Client: The target is human HMCES: CGRTSCHLPRDVLTRACAYQDRRGQQRLPEWRDPDKYCPSYNKSPQSNSPVLLSRLHFEKDADSSERIIAPMRWGLVPSWFKESDPSKLQFNTTNCRSDTVMEKRSFKVPLGKGRRCVVLADGFYEWQRCQGTNQRQPYFIYFPQIKTEKSGSIGAADSPENWEKVWDNWRLLTMAGIFDCWEPPEGGDVLYSYTIITVDSCKGLSDIHHRMPAILDGEEAVSKWLDFGEVSTQEALKLIHPTENITFHAVSSVVNNSRNNTPECLAPV

The starting nanobody, numbered sequentially, is: EVQLVESGGRLVRTGGSLRLSCAASGFTFSSYDMGWFRQAPGKEREVVAAISWSGGSTWHADFVKGRFTISRDNAKNTVYLQMNSLKPEDTAVYYCATELYDYSGPSYDYWGQGTQVTVSS

Predicted structure:
Amino acid sequence: CGRTSCHLPRDVLTRACAYQDRRGQQRLPEWRDPDKYCPSYNKSPQSNSPVLLSRLHFEKDADSSERIIAPMRWGLVPSWFKESDPSKLQFNTTNCRSDTVMEKRSFKVPLGKGRRCVVLADGFYEWQRCQGTNQRQPYFIYFPQIKTEKSGSIGAADSPENWEKVWDNWRLLTMAGIFDCWEPPEGGDVLYSYTIITVDSCKGLSDIHHRMPAILDGEEAVSKWLDFGEVSTQEALKLIHPTENITFHAVSSVVNNSRNNTPECLAPV
Amino acid sequence: EVQLVESGGRLVRTGGSLRLSCAASGFTFSSYDMGWFRQAPGKEREVVAAISWSGGSTWHADFVKGRFTISRDNAKNTVYLQMNSLKPEDTAVYYCATELYDYSGPSYDYWGQGTQVTVSS
Repeated sequence: CGRTSCHLPRDVLTRACAYQDRRGQQRLPEWRDPDKYCPSYNKSPQSNSPVLLSRLHFEKDADSSERIIAPMRWGLVPSWFKESDPSKLQFNTTNCRSDTVMEKRSFKVPLGKGRRCVVLADGFYEWQRCQGTNQRQPYFIYFPQIKTEKSGSIGAADSPENWEKVWDNWRLLTMAGIFDCWEPPEGGDVLYSYTIITVDSCKGLSDIHHRMPAILDGEEAVSKWLDFGEVSTQEALKLIHPTENITFHAVSSVVNNSRNNTPECLAPV
Repeated sequence: EVQLVESGGRLVRTGGSLRLSCAASGFTFSSYDMGWFRQAPGKEREVVAAISWSGGSTWHADFVKGRFTISRDNAKNTVYLQMNSLKPEDTAVYYCATELYDYSGPSYDYWGQGTQVTVSS
């Protein structure tokens, strides 16, 4: 997973993240650093995207089932990194393979501290390799969405009314992530950054790409992944597996250029 | 650090043979597809051959089919291009390339510096 869409305005995104705490109370996640949220149809590594994490990471004695939402940098910067510029990191931390997570210091250490997060997106993109050409077919991949008579069509975003019909009740993709906190050696704010855990693709995606993000399908999985106060690393890792509960459609090559931030990026072709 | 280092390019006569090698480091080589590309002066880079991560599937462009063979040795982190029946039009800089680690993109993301193959009459 190396490209996502996360374009919802903050208020719509926040409502889509409504949840129940362990006592059954309906809540919205509390934002940290909301001004760093940069919505786009076309998010790439090193950009900020919103993630969910337990309140317990920020407040001693907090209920670990309560959620914070915060923008974090995509591409985990380990806490031990010594250079002043994160772009000088000499290994790619955009993704973390599930089969080696406990063997890589950059991921094992923060995971052992309970630094689990849920990465939010409208969906993600992958490029299918086609025989006989060097051109690739991009796809937009997302949770199946509940359709009603009032539902709009993806890609027919020519009016605010149609946009609302598609996106107002969109089920956000929820991917398992690991984050870390890096203190720049020259001082300044602590950098929060994340990696997305990957697994072998399910059968339904295997013709597009052989790997997929680890998707947390449903509130039980999301709650257990986030709750490092009650759910051990060993138990949390049992949540990391492929899912067949996914759908996709082909999109145009507009998405290829990461500077393109329009609804056409995810419109069906 | 991801590195791809091509070698084996040289001057050969028409009809000759040559084997190119590409040594890879800085990533889990056996997890990723590899490709060979070439670029003649003033022309766009074009794909020559591709091989799957396991070596179980290969593809060759029609203009080299039957003459070139891609292969890999995952134990040595190396991909090869065996080039037979060389023609003057095969003269180019040959590059090996791979994708980003666990995800796909619009193009290959990591490239070697290239090795020059020159075919004389």

Consultant: Every structure here, and the effect of every mutation, is a computed prediction rather than a measurement.

Client: The first candidate is S30→D in the binder's CDR1. Does predicted binding go up, go down, or stay flat?

Consultant: Flat. The starting nanobody has no reliable placement on the target, and neither does this candidate, so there are no contacts to interpret.

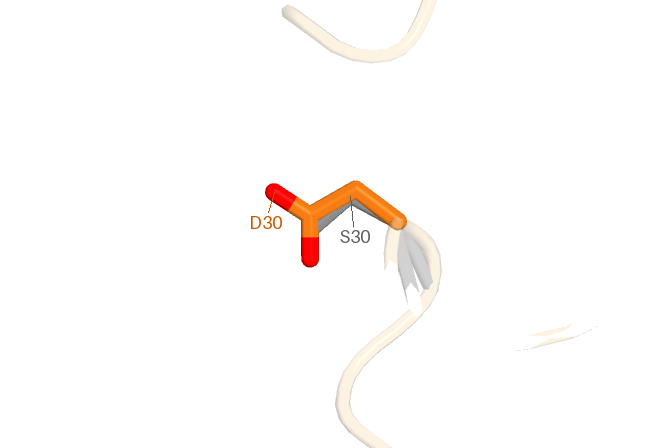
S30→D is shown with the old binder overlaid on the new pose, the old side chain gray and the new one orange; target residues, blue in close-ups, are too distant to appear. These views use one predicted model apiece and draw its polar contacts as dashes; the text counts only contacts that most of the models share.

Client: Does Y108→E in CDR3 strengthen or weaken the modelled complex?

Consultant: It does neither. The binder still finds no convincing pose, so the start remains the parent sequence.

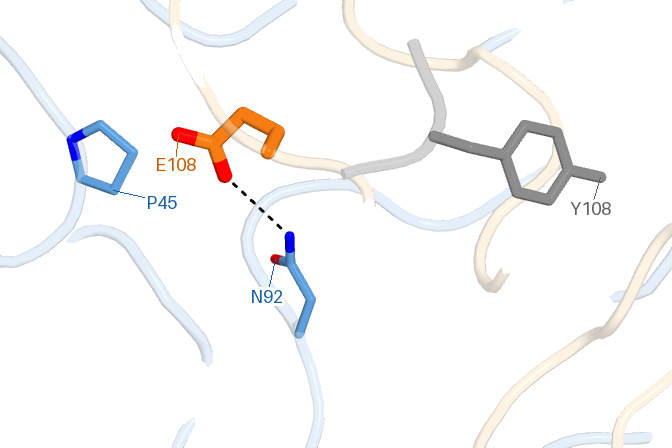
Y108→E is shown near target P45 and N92, with the old binder overlaid on the new pose.

Client: How do D33→Y in CDR1, V47→F in the framework and W59→D in CDR2 look together? None has a defined contact to lose.

Consultant: Very promising: predicted binding improves greatly, and this becomes the parent sequence. A pose emerges in which binder Y33 rests against target R129 and H210, while F47 lies along the target loop at G132, T133 and N134. Binder D59 meets Q131 of that loop and hydrogen bonds to the G132 backbone. The aromatic rings plausibly supply broad packing surfaces while the aspartate anchors the loop, but no single mutation can take the credit.

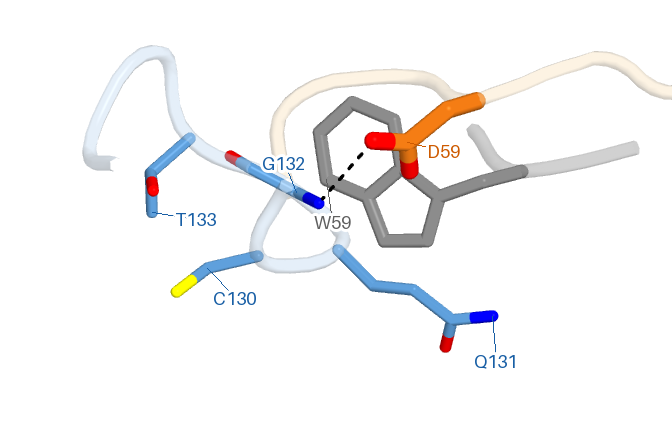
W59→D is shown with target C130, Q131, G132 and T133.

Client: Take S31→D in CDR1 with A50→L in CDR2, where neither residue has a steady target contact. Is that a stronger or weaker binder than the parent sequence?

Consultant: Neither; it is predicted to bind equivalently and is set aside. D31 makes no lasting contact, and L50 only grazes target R129. Binder Y33 gains a hydrogen bond to target H210, and binder Y101 packs against target R211. However, binder D102 loses its salt bridge to target R97 and its backbone hydrogen bond to H209, so gains and losses may cancel.

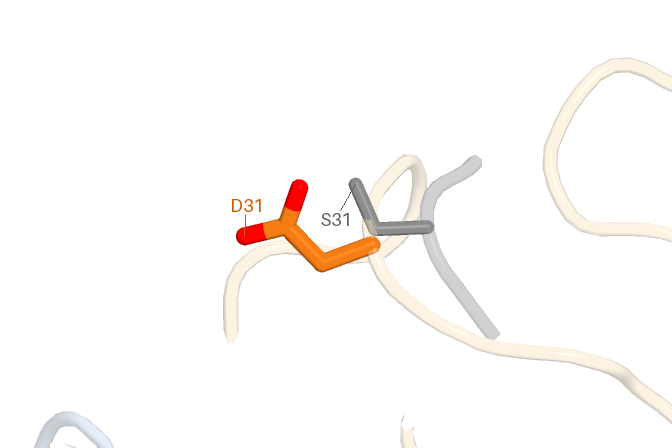
S31→D is shown with no target residue close enough to draw.

Client: I'm thinking about A50→L with framework A61→S and L100→D in CDR3. Of the old residues, only A61 even brushes the target, at G132. Worth it?

Consultant: Probably, yes. A gain in binding is predicted, and all three enter the parent sequence. D100 hydrogen bonds to target N92, while L50 and S61 only skim target R129 and G132, respectively. The previous candidate's shifts at binder Y33, Y101 and D102 recur, and D102 adds a backbone-to-backbone hydrogen bond with target C1. Aspartate can accept a hydrogen bond from asparagine, as leucine cannot, which may help, though its contribution is not isolated.

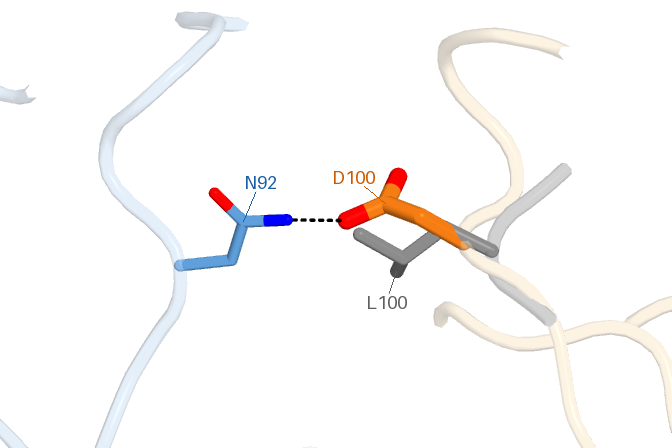
L100→D is shown with target N92.

Client: Binder Y33 now packs against and hydrogen bonds to target H210. Up, down, or flat for the reversal Y33→D?

Consultant: Flat, by prediction, so Y33 stays. The aspartate packs against target R129 and forms a salt bridge with it, which may compensate for letting go of H210. Elsewhere, binder W53 and Y101 lose packing against target H210 and R97, respectively, while binder R45 and Y108 pick up target N134 and R136. In this background, position 33 seems able to use either an aromatic ring or a negative charge.

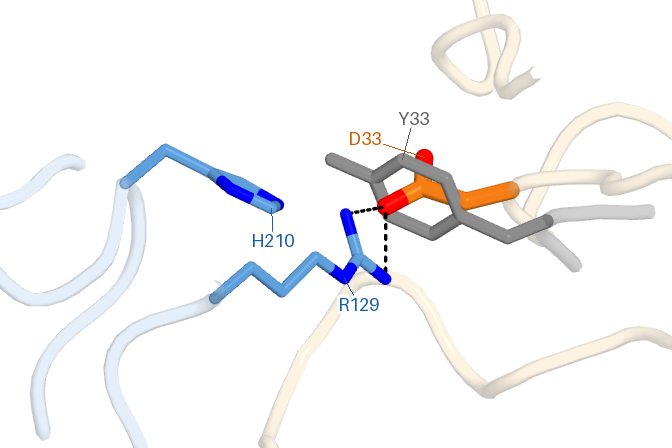
Y33→D is shown with target R129 and H210.

Client: Do the framework mutations R10→G, R13→Q and T14→P, all off the interface, strengthen or weaken the complex?

Consultant: They are predicted to do neither and are not kept. The new residues also stay clear of the target. Binder R45 and Y108 again gain contacts, while Y33 loses its hydrogen bond to target H210, W53 its packing there, and D100 its bond to target N92. That suggests none of those lost contacts is indispensable.

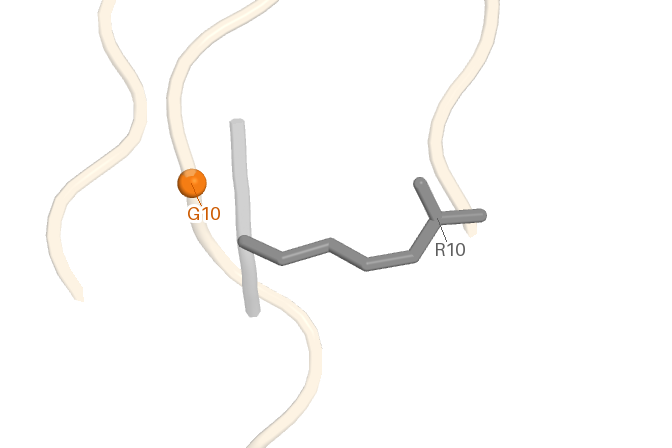
R10→G is shown with no target residue in range.

Client: Binder S31 grazes target R97. In CDR3, S104 hydrogen bonds to target E126 and the W127 backbone, and packs against W127. How does S31→Q with S104→R look?

Consultant: Unremarkable, with computed binding unchanged, so the parent sequence stands. Q31 just reaches target K104. R104 lies against target W127, R129 and R136 and hydrogen bonds with W127, I208 and H209, but no longer with E126. It also brings positive charge close to those arginines. Binder Y103 and Y108 gain contacts, while Y33 and W53 lose theirs with target H210. Repulsion and lost contacts may offset the extra packing.

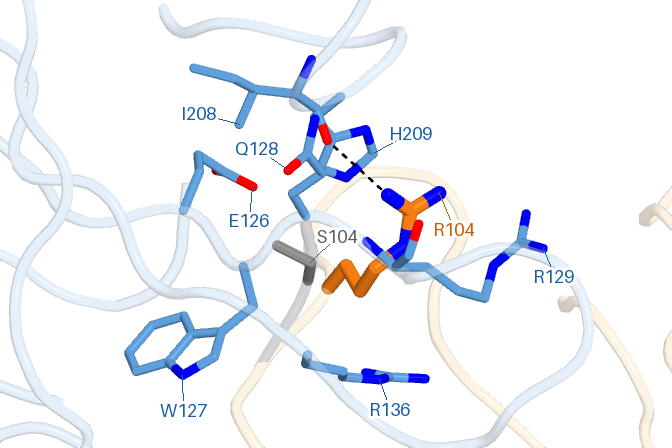
S104→R is shown with target E126, W127, Q128, R129, R136, I208 and H209.

Client: In the framework, H60 lightly touches target G132 and V64 has no steady contact. Does H60→Y with V64→A give a stronger or weaker binder?

Consultant: A slightly stronger one, as predicted, and both mutations join the parent sequence. Y60 still only brushes G132, and A64 stays off the target, so the contacts don't explain this small gain.

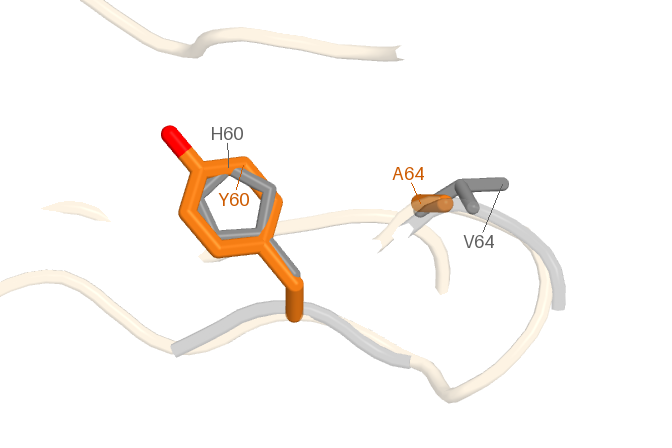
H60→Y and V64→A are shown with no target residue near enough to draw.

Client: I'm considering P106→Y in CDR3, where the proline sits against target W127 and N256. Worth it?

Consultant: Probably not; binding is predicted to fall sharply, and P106 stays. The candidate has no reliable pose at all. Proline restricts the backbone and offers a compact ring that suits a tryptophan face. Tyrosine may be too bulky for that spot, or may let CDR3 lose its shape.

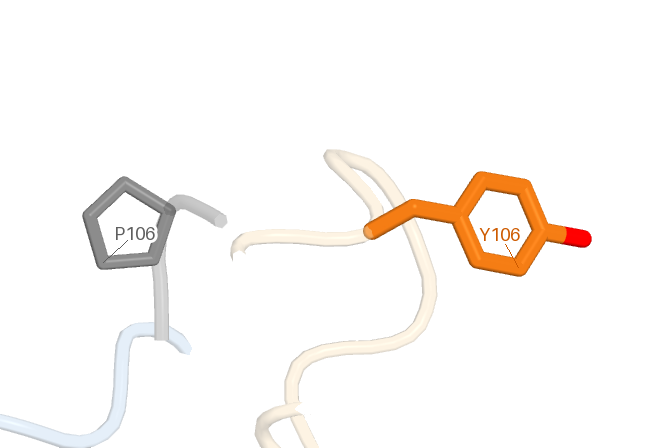
P106→Y is shown with the old binder overlaid on the new pose and no target residue in range.

Client: W53 in CDR2 leans on target H210, while framework F63 has no steady target contact. Up, down, or flat for W53→Y with F63→S?

Consultant: Flat in the predictions, and neither is carried forward. Y53 gives up H210 and merely skims target R97, while S63 remains out of contact. The tryptophan's packing therefore appears to contribute little.

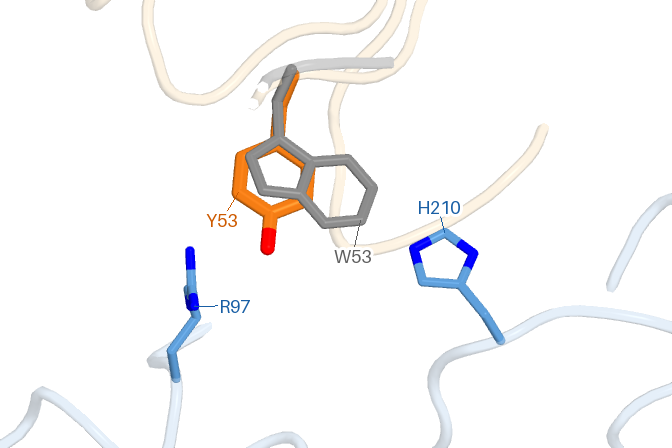
W53→Y is shown with target R97 and H210.

Client: Does S31→D alone strengthen or weaken the complex, now that the serine grazes target R97?

Consultant: It is expected to do neither, so S31 remains. D31 forms a salt bridge with R97, and binder D102 and Y108 gain packing against target R97 and R136, respectively. A salt bridge may barely repay the cost of drawing its charges away from water, which could be why it adds nothing here.

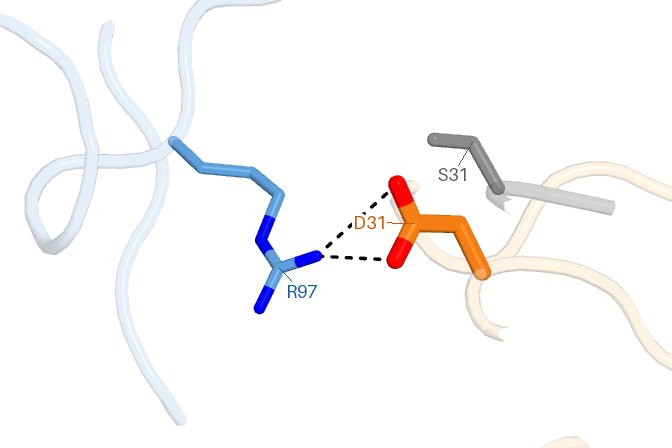
S31→D is shown with target R97.

Client: How do framework R10→G and K43→Q look alongside S30→D in CDR1? None of these positions holds a target contact.

Consultant: Unremarkable: predicted binding is unchanged, and so is the parent sequence. Binder D102 gains packing against target R97, and Y108 a hydrogen bond to target R129. The mutated residues themselves still don't engage the target, which probably accounts for the lack of effect.

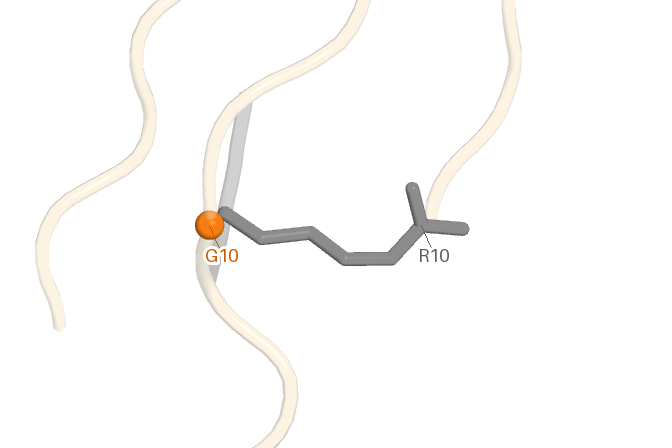
R10→G is shown with no target residue close enough to appear.

Client: Framework Y95 and CDR3 residue T98 also lack steady target contacts. Is Y95→F with T98→A a stronger or weaker binder?

Consultant: Neither; modelled binding is equivalent, and the pair is dropped. Both new residues stay off the interface. Binder D102 settles against target R97 while W53 leaves target H210, apparently an even trade.

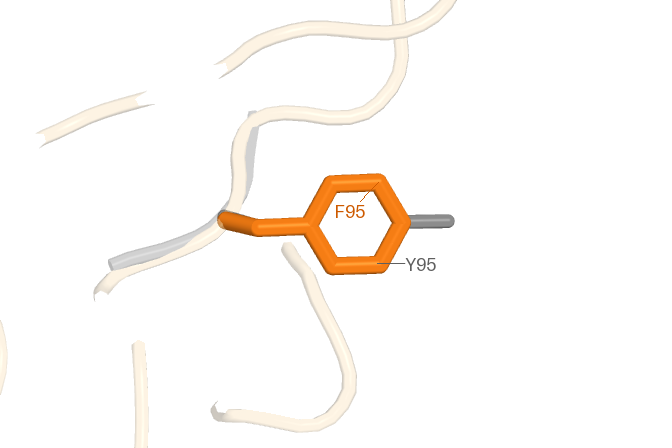
Y95→F is shown with no target residue nearby.

Client: Which design comes out best overall?

Consultant: The one carrying D33→Y, V47→F, A50→L, W59→D, H60→Y, A61→S, V64→A and L100→D. It is predicted to bind far better than the start, though confidence in its interface is only moderate. Its sequence is: EVQLVESGGRLVRTGGSLRLSCAASGFTFSSYYMGWFRQAPGKEREFVALISWSGGSTDYSDFAKGRFTISRDNAKNTVYLQMNSLKPEDTAVYYCATEDYDYSGPSYDYWGQGTQVTVSS

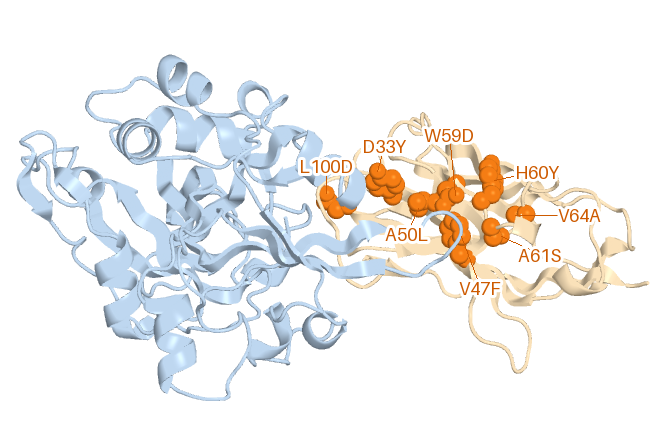
The whole final complex is shown with the target pale blue, the binder pale orange and the side chains that differ from the start as orange spheres.

Client: So what does this target want from a binder?

Consultant: The predictions favor a grip on the target loop from Q131 to N134, using aromatic rings at binder F37 and F47 and a hydrogen bond acceptor at D59. The largest gain comes with Y33, F47 and D59 together, and since position 33 later accepts aspartate again, the other two look the likelier contributors.

CDR3 carries much of the rest. Its acidic residues meet basic or polar target partners: E99 pairs with R129 and R136, D102 with R211, and D100 with N92. Binder Y101 packs against target R97, H210 and R211, and S104 hydrogen bonds to target E126 and W127. Binder F37, E99, Y101 and D102 are never mutated, so their roles rest on the modelled structure alone.

The predictions also favor keeping the compact proline at 106 against target W127 and N256, and avoiding tyrosine there. They offer no reward for arginine at 104 beside the target's own arginines, for a salt bridge from position 31, or for most mutations away from the interface.